Antibody side chains against a helix-turn-helix regulator

A surface of helices and short loops, crowded with both charges and offering few greasy side chains, is awkward to bind: every polar group covered gives up water and needs a replacement partner. That was the problem posed by this site on a helix-turn-helix transcriptional regulator from Eubacteriales. All structures and binding effects here are model predictions, not experimental findings.

Target: MFSKTIFGERIKELRKSHSLTQQDVAAHLHLTRTQVSDMENGKSTTSIERLYMLTLYFDVSADYLLGLSDEPKRR

Starting antibody Fv: VH: QVQLKQSDAELVKPGASVKISCKASGYTFTSAAMHWVKQKPEQGLDWIGYILPRLGLIKYNEKFKDKVTLTADKSSSTASMHLNSLTSEDSAVYFCKRSYYNSDYWGQGTTLTVSS VL: DILMTQSHKFMSTSVGDRVSITCKASQDIDDELAWYQQKPGRSPKVLIYSATKRATGVPDRFTGSGSGTDFTLTISNVQSEDLTDYFCQQDYDRPRTFGVGTKLELK

Numbering is sequential along each chain. Antibody residues carry VH or VL, and unprefixed residues are the target's. At the start, VH contacted the H18–L20 turn, D24 and the L56–D59 stretch, while VL formed salt bridges with K12, E13, R15, K16, D24 and R33. Each design was made from, and compared with, the best so far, called the template.

1. With VH I58L, predicted binding came out about equal to the template's, and the swap was not kept. Neither isomer made steady contact from this CDR-H2 position. The salt bridge between VL D93 and R33 disappeared elsewhere, at no apparent cost.

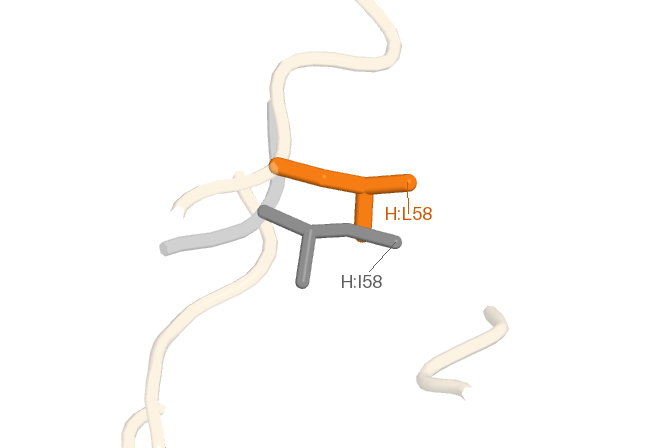
VH I58L, with the old side chain gray and the new one orange; target residues, blue in these close-ups, are too distant to appear. In every panel, a dashed line is a polar contact in that particular model; the text follows the consensus of the predictions, so the two can differ.

2. VH S99A with VL D93S had essentially no computed effect, and the template stood. In CDR-H3, alanine replaced a hydrogen bond to S19 with packing against it. In CDR-L3, serine gave up the aspartate's hydrogen bond to Q23 and salt bridge with R33, only grazing T21 and Q23.

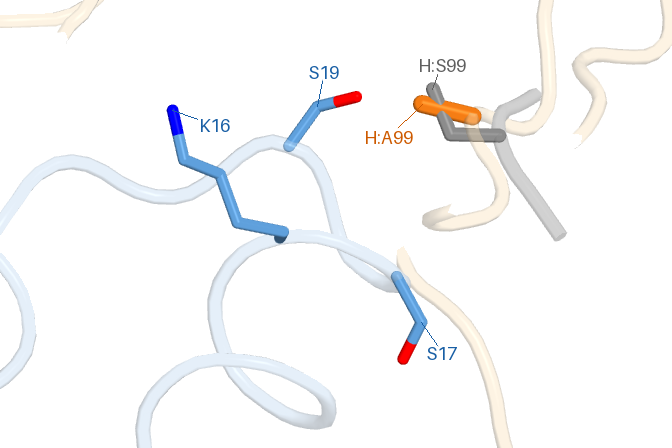
VH S99A beside target K16, S17 and S19.

3. With VL D93S alone, the antibody was predicted to bind much as before, so this too was left behind. The same links to Q23 and R33 went, perhaps because water could satisfy those groups about as well. Taken with design 2, this suggested that VH S99A was also roughly neutral here.

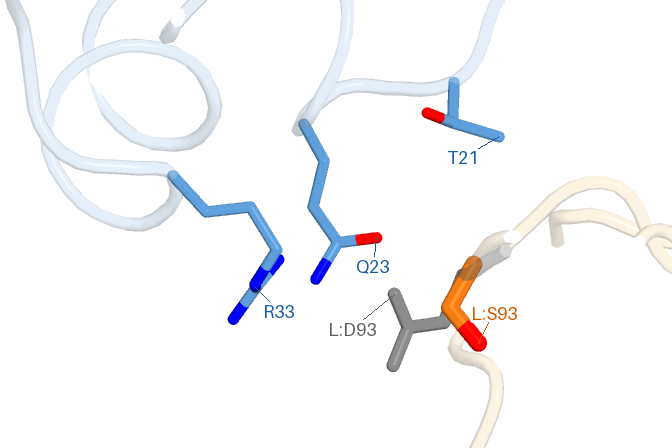
VL D93S beside target T21, Q23 and R33.

4. With VH A33L, VH Y50L and VL S50Q, modelled binding came out weaker, and the swaps were dropped. VH A33 had only brushed H18, VH Y50 had packed on L20 and D24 and hydrogen-bonded to D24, and VL S50 had bonded to and packed on K16. The new complex could not be placed reliably, so its contacts offered no explanation and no single swap could be blamed.

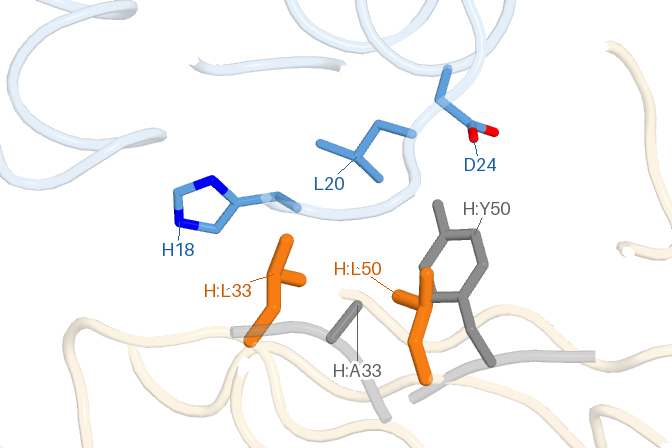
VH Y50L and VH A33L with target H18, L20 and D24.

5. VL I29V with VL R94Y was predicted to be highly favorable and became the template. Neither residue at VL 29 made steady contact. At VL 94, in CDR-L3, arginine's salt bridge with D24 gave way to a tyrosine that packed on T21 and D24 and hydrogen-bonded to D24, covering surface while still partnering the carboxylate. CDR-H1 also resettled: VH A32 packed on H18, and VH A33 made a main-chain bond with H18 and packed on S19, as VH H35 and VH K97 lost contacts there. The tyrosine was the likelier cause, though the swaps were not separated.

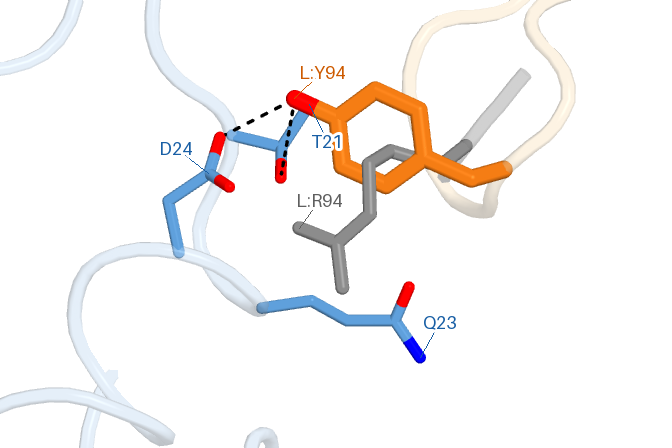
VL R94Y beside target T21, Q23 and D24.

6. With VL Y94L, the antibody was expected to bind far less avidly, and tyrosine stayed. Leucine still packed on T21 but lost both the packing and the hydrogen bond at D24. Hydrophobic bulk alone was apparently insufficient; of the three residues tried here, only tyrosine combined packing with a polar partner for D24.

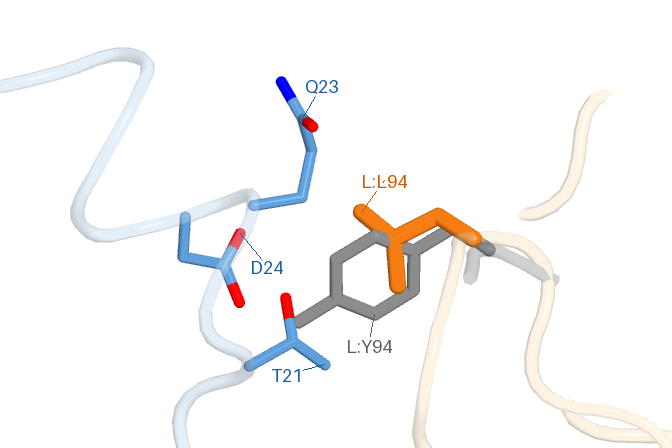
VL Y94L beside target T21, Q23 and D24.

7. With VL R96H, predicted binding came out weaker than the template's, and the swap was discarded. This CDR-L3 arginine had hydrogen-bonded to the S19 backbone, whereas histidine merely skimmed S19 and T21. The contacts of VH A32 and VH A33 with the turn also went, although others formed, including a salt bridge from VL D91 to K16. Histidine probably offered too little bonding or packing to replace what it removed.

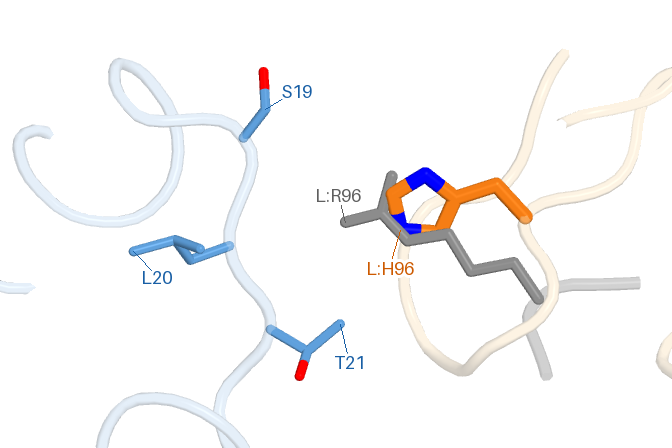
VL R96H beside target S19, L20 and T21.

8. VH R54K was computed to be unfavorable and was not kept. From CDR-H2, arginine had hydrogen-bonded to the backbone of both L56 and Y57 and packed on D59; lysine retained only the bond to L56. Since the charge was unchanged, the broad guanidinium, able to span two carbonyls at a helix end, seemed to be what counted.

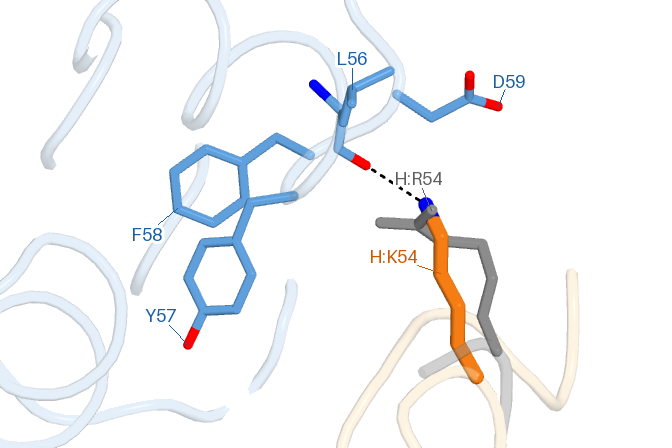
VH R54K beside target L56, Y57, F58 and D59.

9. With VH Y100D, the antibody was predicted to bind more avidly, and this became the template. Both residues packed on S17 from CDR-H3, and VH A33 gained a backbone hydrogen bond to S19. A small acid may have suited the neighborhood of K16, but no salt bridge formed, and the contacts did not fully explain the gain.

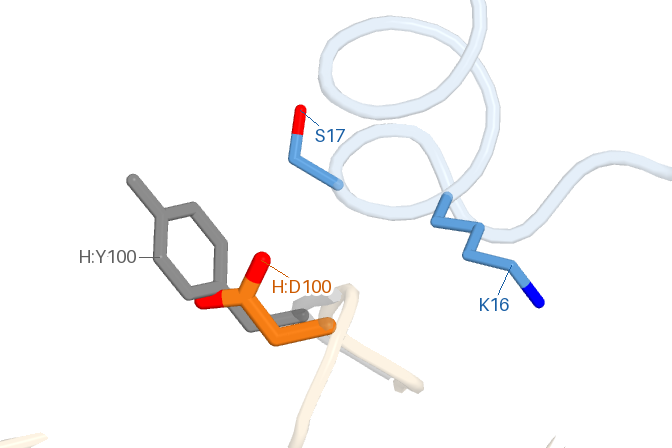
VH Y100D beside target K16 and S17.

10. With VH S99L, VL D30E and VL Y92E, modelled binding came out far weaker, and none was retained. The glutamates looked attractive: VL E30 reached R33 and S37, which aspartate had scarcely touched, and VL E92 added a salt bridge to its predecessor's packing on R33. However, VH L99 kept only its backbone bond to S19, losing the packing, and VH A33 lost its bond to S19 and VH D100 its packing on S17. The leucine may have crowded the turn; either way, two new salt bridges did not rescue the combination.

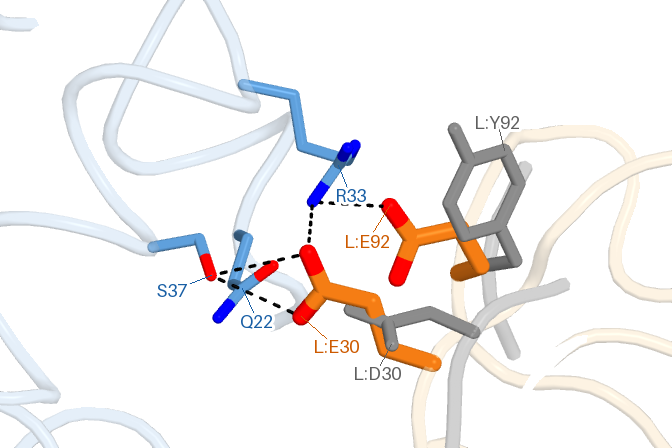
VL Y92E and VL D30E beside target Q22, R33 and S37.

11. VH D100L with VL D93A was predicted to be strongly unfavorable and was set aside. Leucine only grazed K16 and S17, where aspartate had packed on S17, and the VH A33 bond to S19 went. VL 93 hardly reached Q23 before or after and had tolerated serine earlier, so suspicion fell on the leucine, without proof.

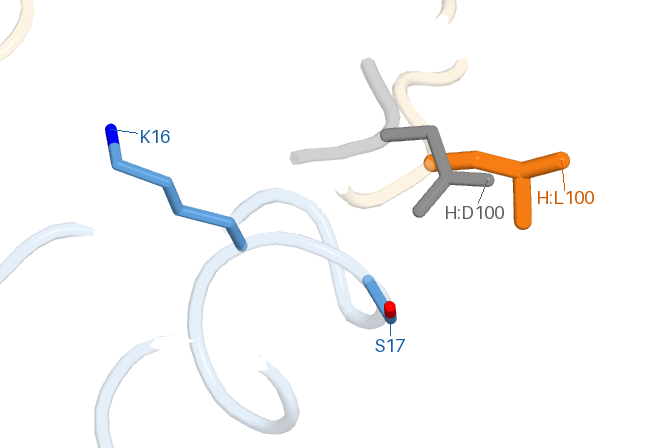
VH D100L beside target K16 and S17.

12. With VH S31D, the antibody was expected to bind less avidly, and serine stayed. This CDR-H1 position kept its backbone hydrogen bond to H18, but the new carboxylate lay close to D59. Repulsion plausibly outweighed the contacts that VH R54 gained with H18 and F58.

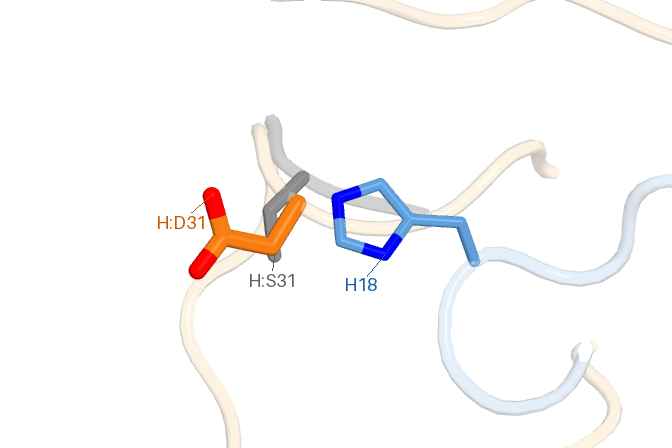
VH S31D beside target H18.

13. With VH S31Y, VH D100E and VL Y92S, predicted binding came out weaker, leaving the template unchanged. VH Y31 kept the backbone bond to H18 and both packed on and hydrogen-bonded to D59, while VH R54 lost its packing there. VH E100 slipped off S17 despite keeping the charge, and VL S92 traded packing on R33 for a hydrogen bond. Lost packing may have outweighed the new bonds, but the three effects could not be separated.

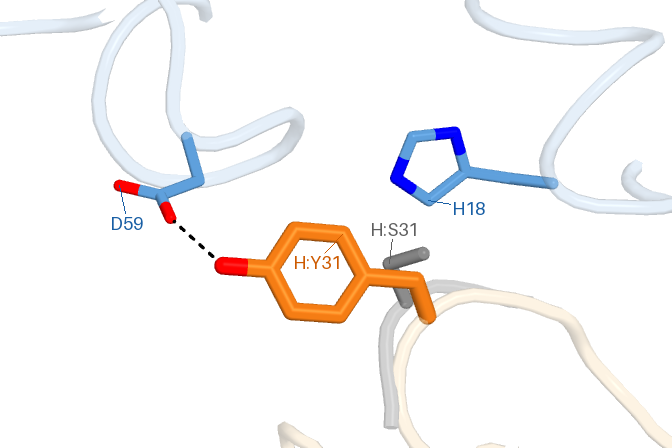
VH S31Y beside target H18 and D59.

14. VH A33T, VH D100T and VL E32N together were computed to be highly unfavorable and were dropped. VH T33 still bonded to and packed on H18 but lost alanine's hold on S19, and VH T100 barely reached S17. VL N32 hydrogen-bonded to R15 and K16, which glutamate had only brushed in this template, but removed an acid from that basic patch. VH Y50 also lost its bond to D24, so any of several changes could have been responsible.

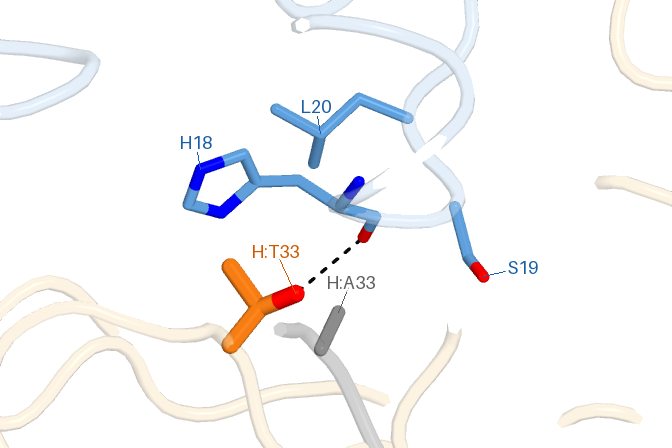
VH A33T beside target H18, S19 and L20.

15. With VH D100R, VL D91I and VL Y92W, the antibody was predicted to bind far less avidly, and the template stood. The binding pose shifted, and three CDR-H1 contacts with H18 were lost. VL I91 packed on K16, where aspartate had only skimmed T21, but VH R100 lost the packing on S17 and VL W92 that on R33. Removing two acids and adding a base near K16 may have been costly, as may the extra bulk.

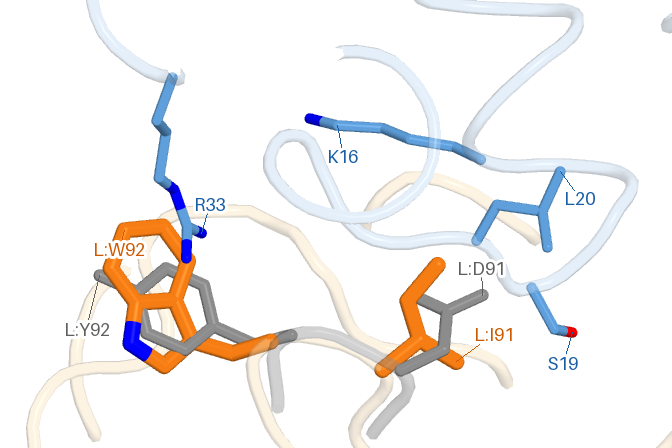
VL Y92W and VL D91I, with the old antibody laid onto the new pose, beside target K16, S19, L20 and R33.

16. With VH S99A, VL Y92F and VL R96F, predicted binding came out stronger, and all three were kept. VL F92 packed on R33 as tyrosine had. VL R96 had only lightly touched S19 through T21 in this template, whereas phenylalanine packed on T21, something histidine had not managed. VH A99 loosened its contact with S19, and CDR-H1 lost three contacts with H18, but VH H35 and VH Y50 formed hydrogen bonds to S19. The new aromatic packing was a plausible source of the gain, though it was not isolated.

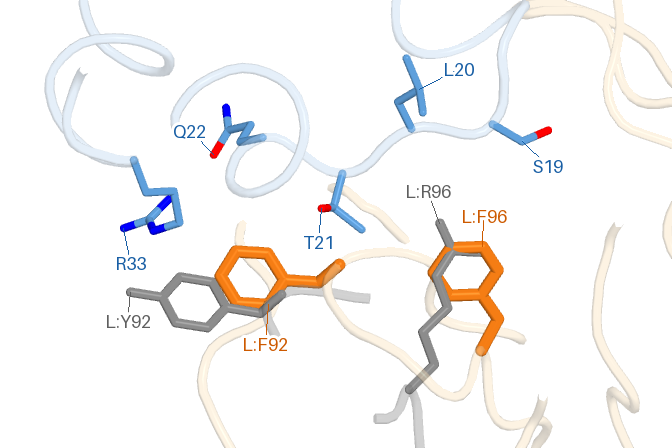
VL Y92F and VL R96F beside target S19, L20, T21, Q22 and R33.

Design 16 was the best overall, with a confidently modelled interface and predicted binding far stronger than at the start. It carried VH S99A and VH Y100D, with VL I29V, VL Y92F, VL R94Y and VL R96F.

Final sequence: VH: QVQLKQSDAELVKPGASVKISCKASGYTFTSAAMHWVKQKPEQGLDWIGYILPRLGLIKYNEKFKDKVTLTADKSSSTASMHLNSLTSEDSAVYFCKRADYNSDYWGQGTTLTVSS VL: DILMTQSHKFMSTSVGDRVSITCKASQDVDDELAWYQQKPGRSPKVLIYSATKRATGVPDRFTGSGSGTDFTLTISNVQSEDLTDYFCQQDFDYPFTFGVGTKLELK

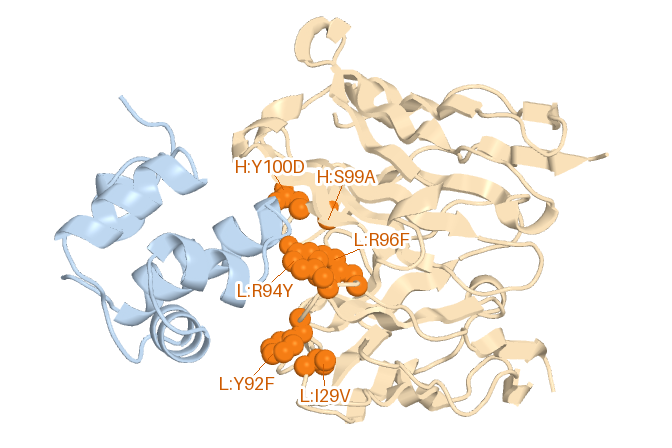
The final complex, with the target pale blue, the antibody pale orange and the side chains changed from the start as orange spheres.

The predictions favored aromatic packing around T21 and D24: tyrosine at VL 94, whose hydroxyl could partner D24, and, less certainly, phenylalanine at VL 96 and a ring at VL 92 against R33. They favored arginine at VH 54 for the backbone at the helix end, and aspartate at VH 100 beside S17. In the best model, VH H35 and VH Y50 bonded to S19, VH L52 and VH L55 packed on H18 and Y57, and VH Y101 lay against E13 and K16. The acids VL D31, VL E32 and VL D91 met the basic patch of K12, R15 and K16.

The single swaps argued against leucine at VL 94, histidine at VL 96, lysine at VH 54 and an acid at VH 31, near D59. Every design that replaced VH D100 also fared worse, though always with other swaps present. Salt bridges to R33 appeared dispensable: in these models, charge pairing alone was a poorer guide than whether a side chain both fitted the surface and satisfied the polar groups it covered.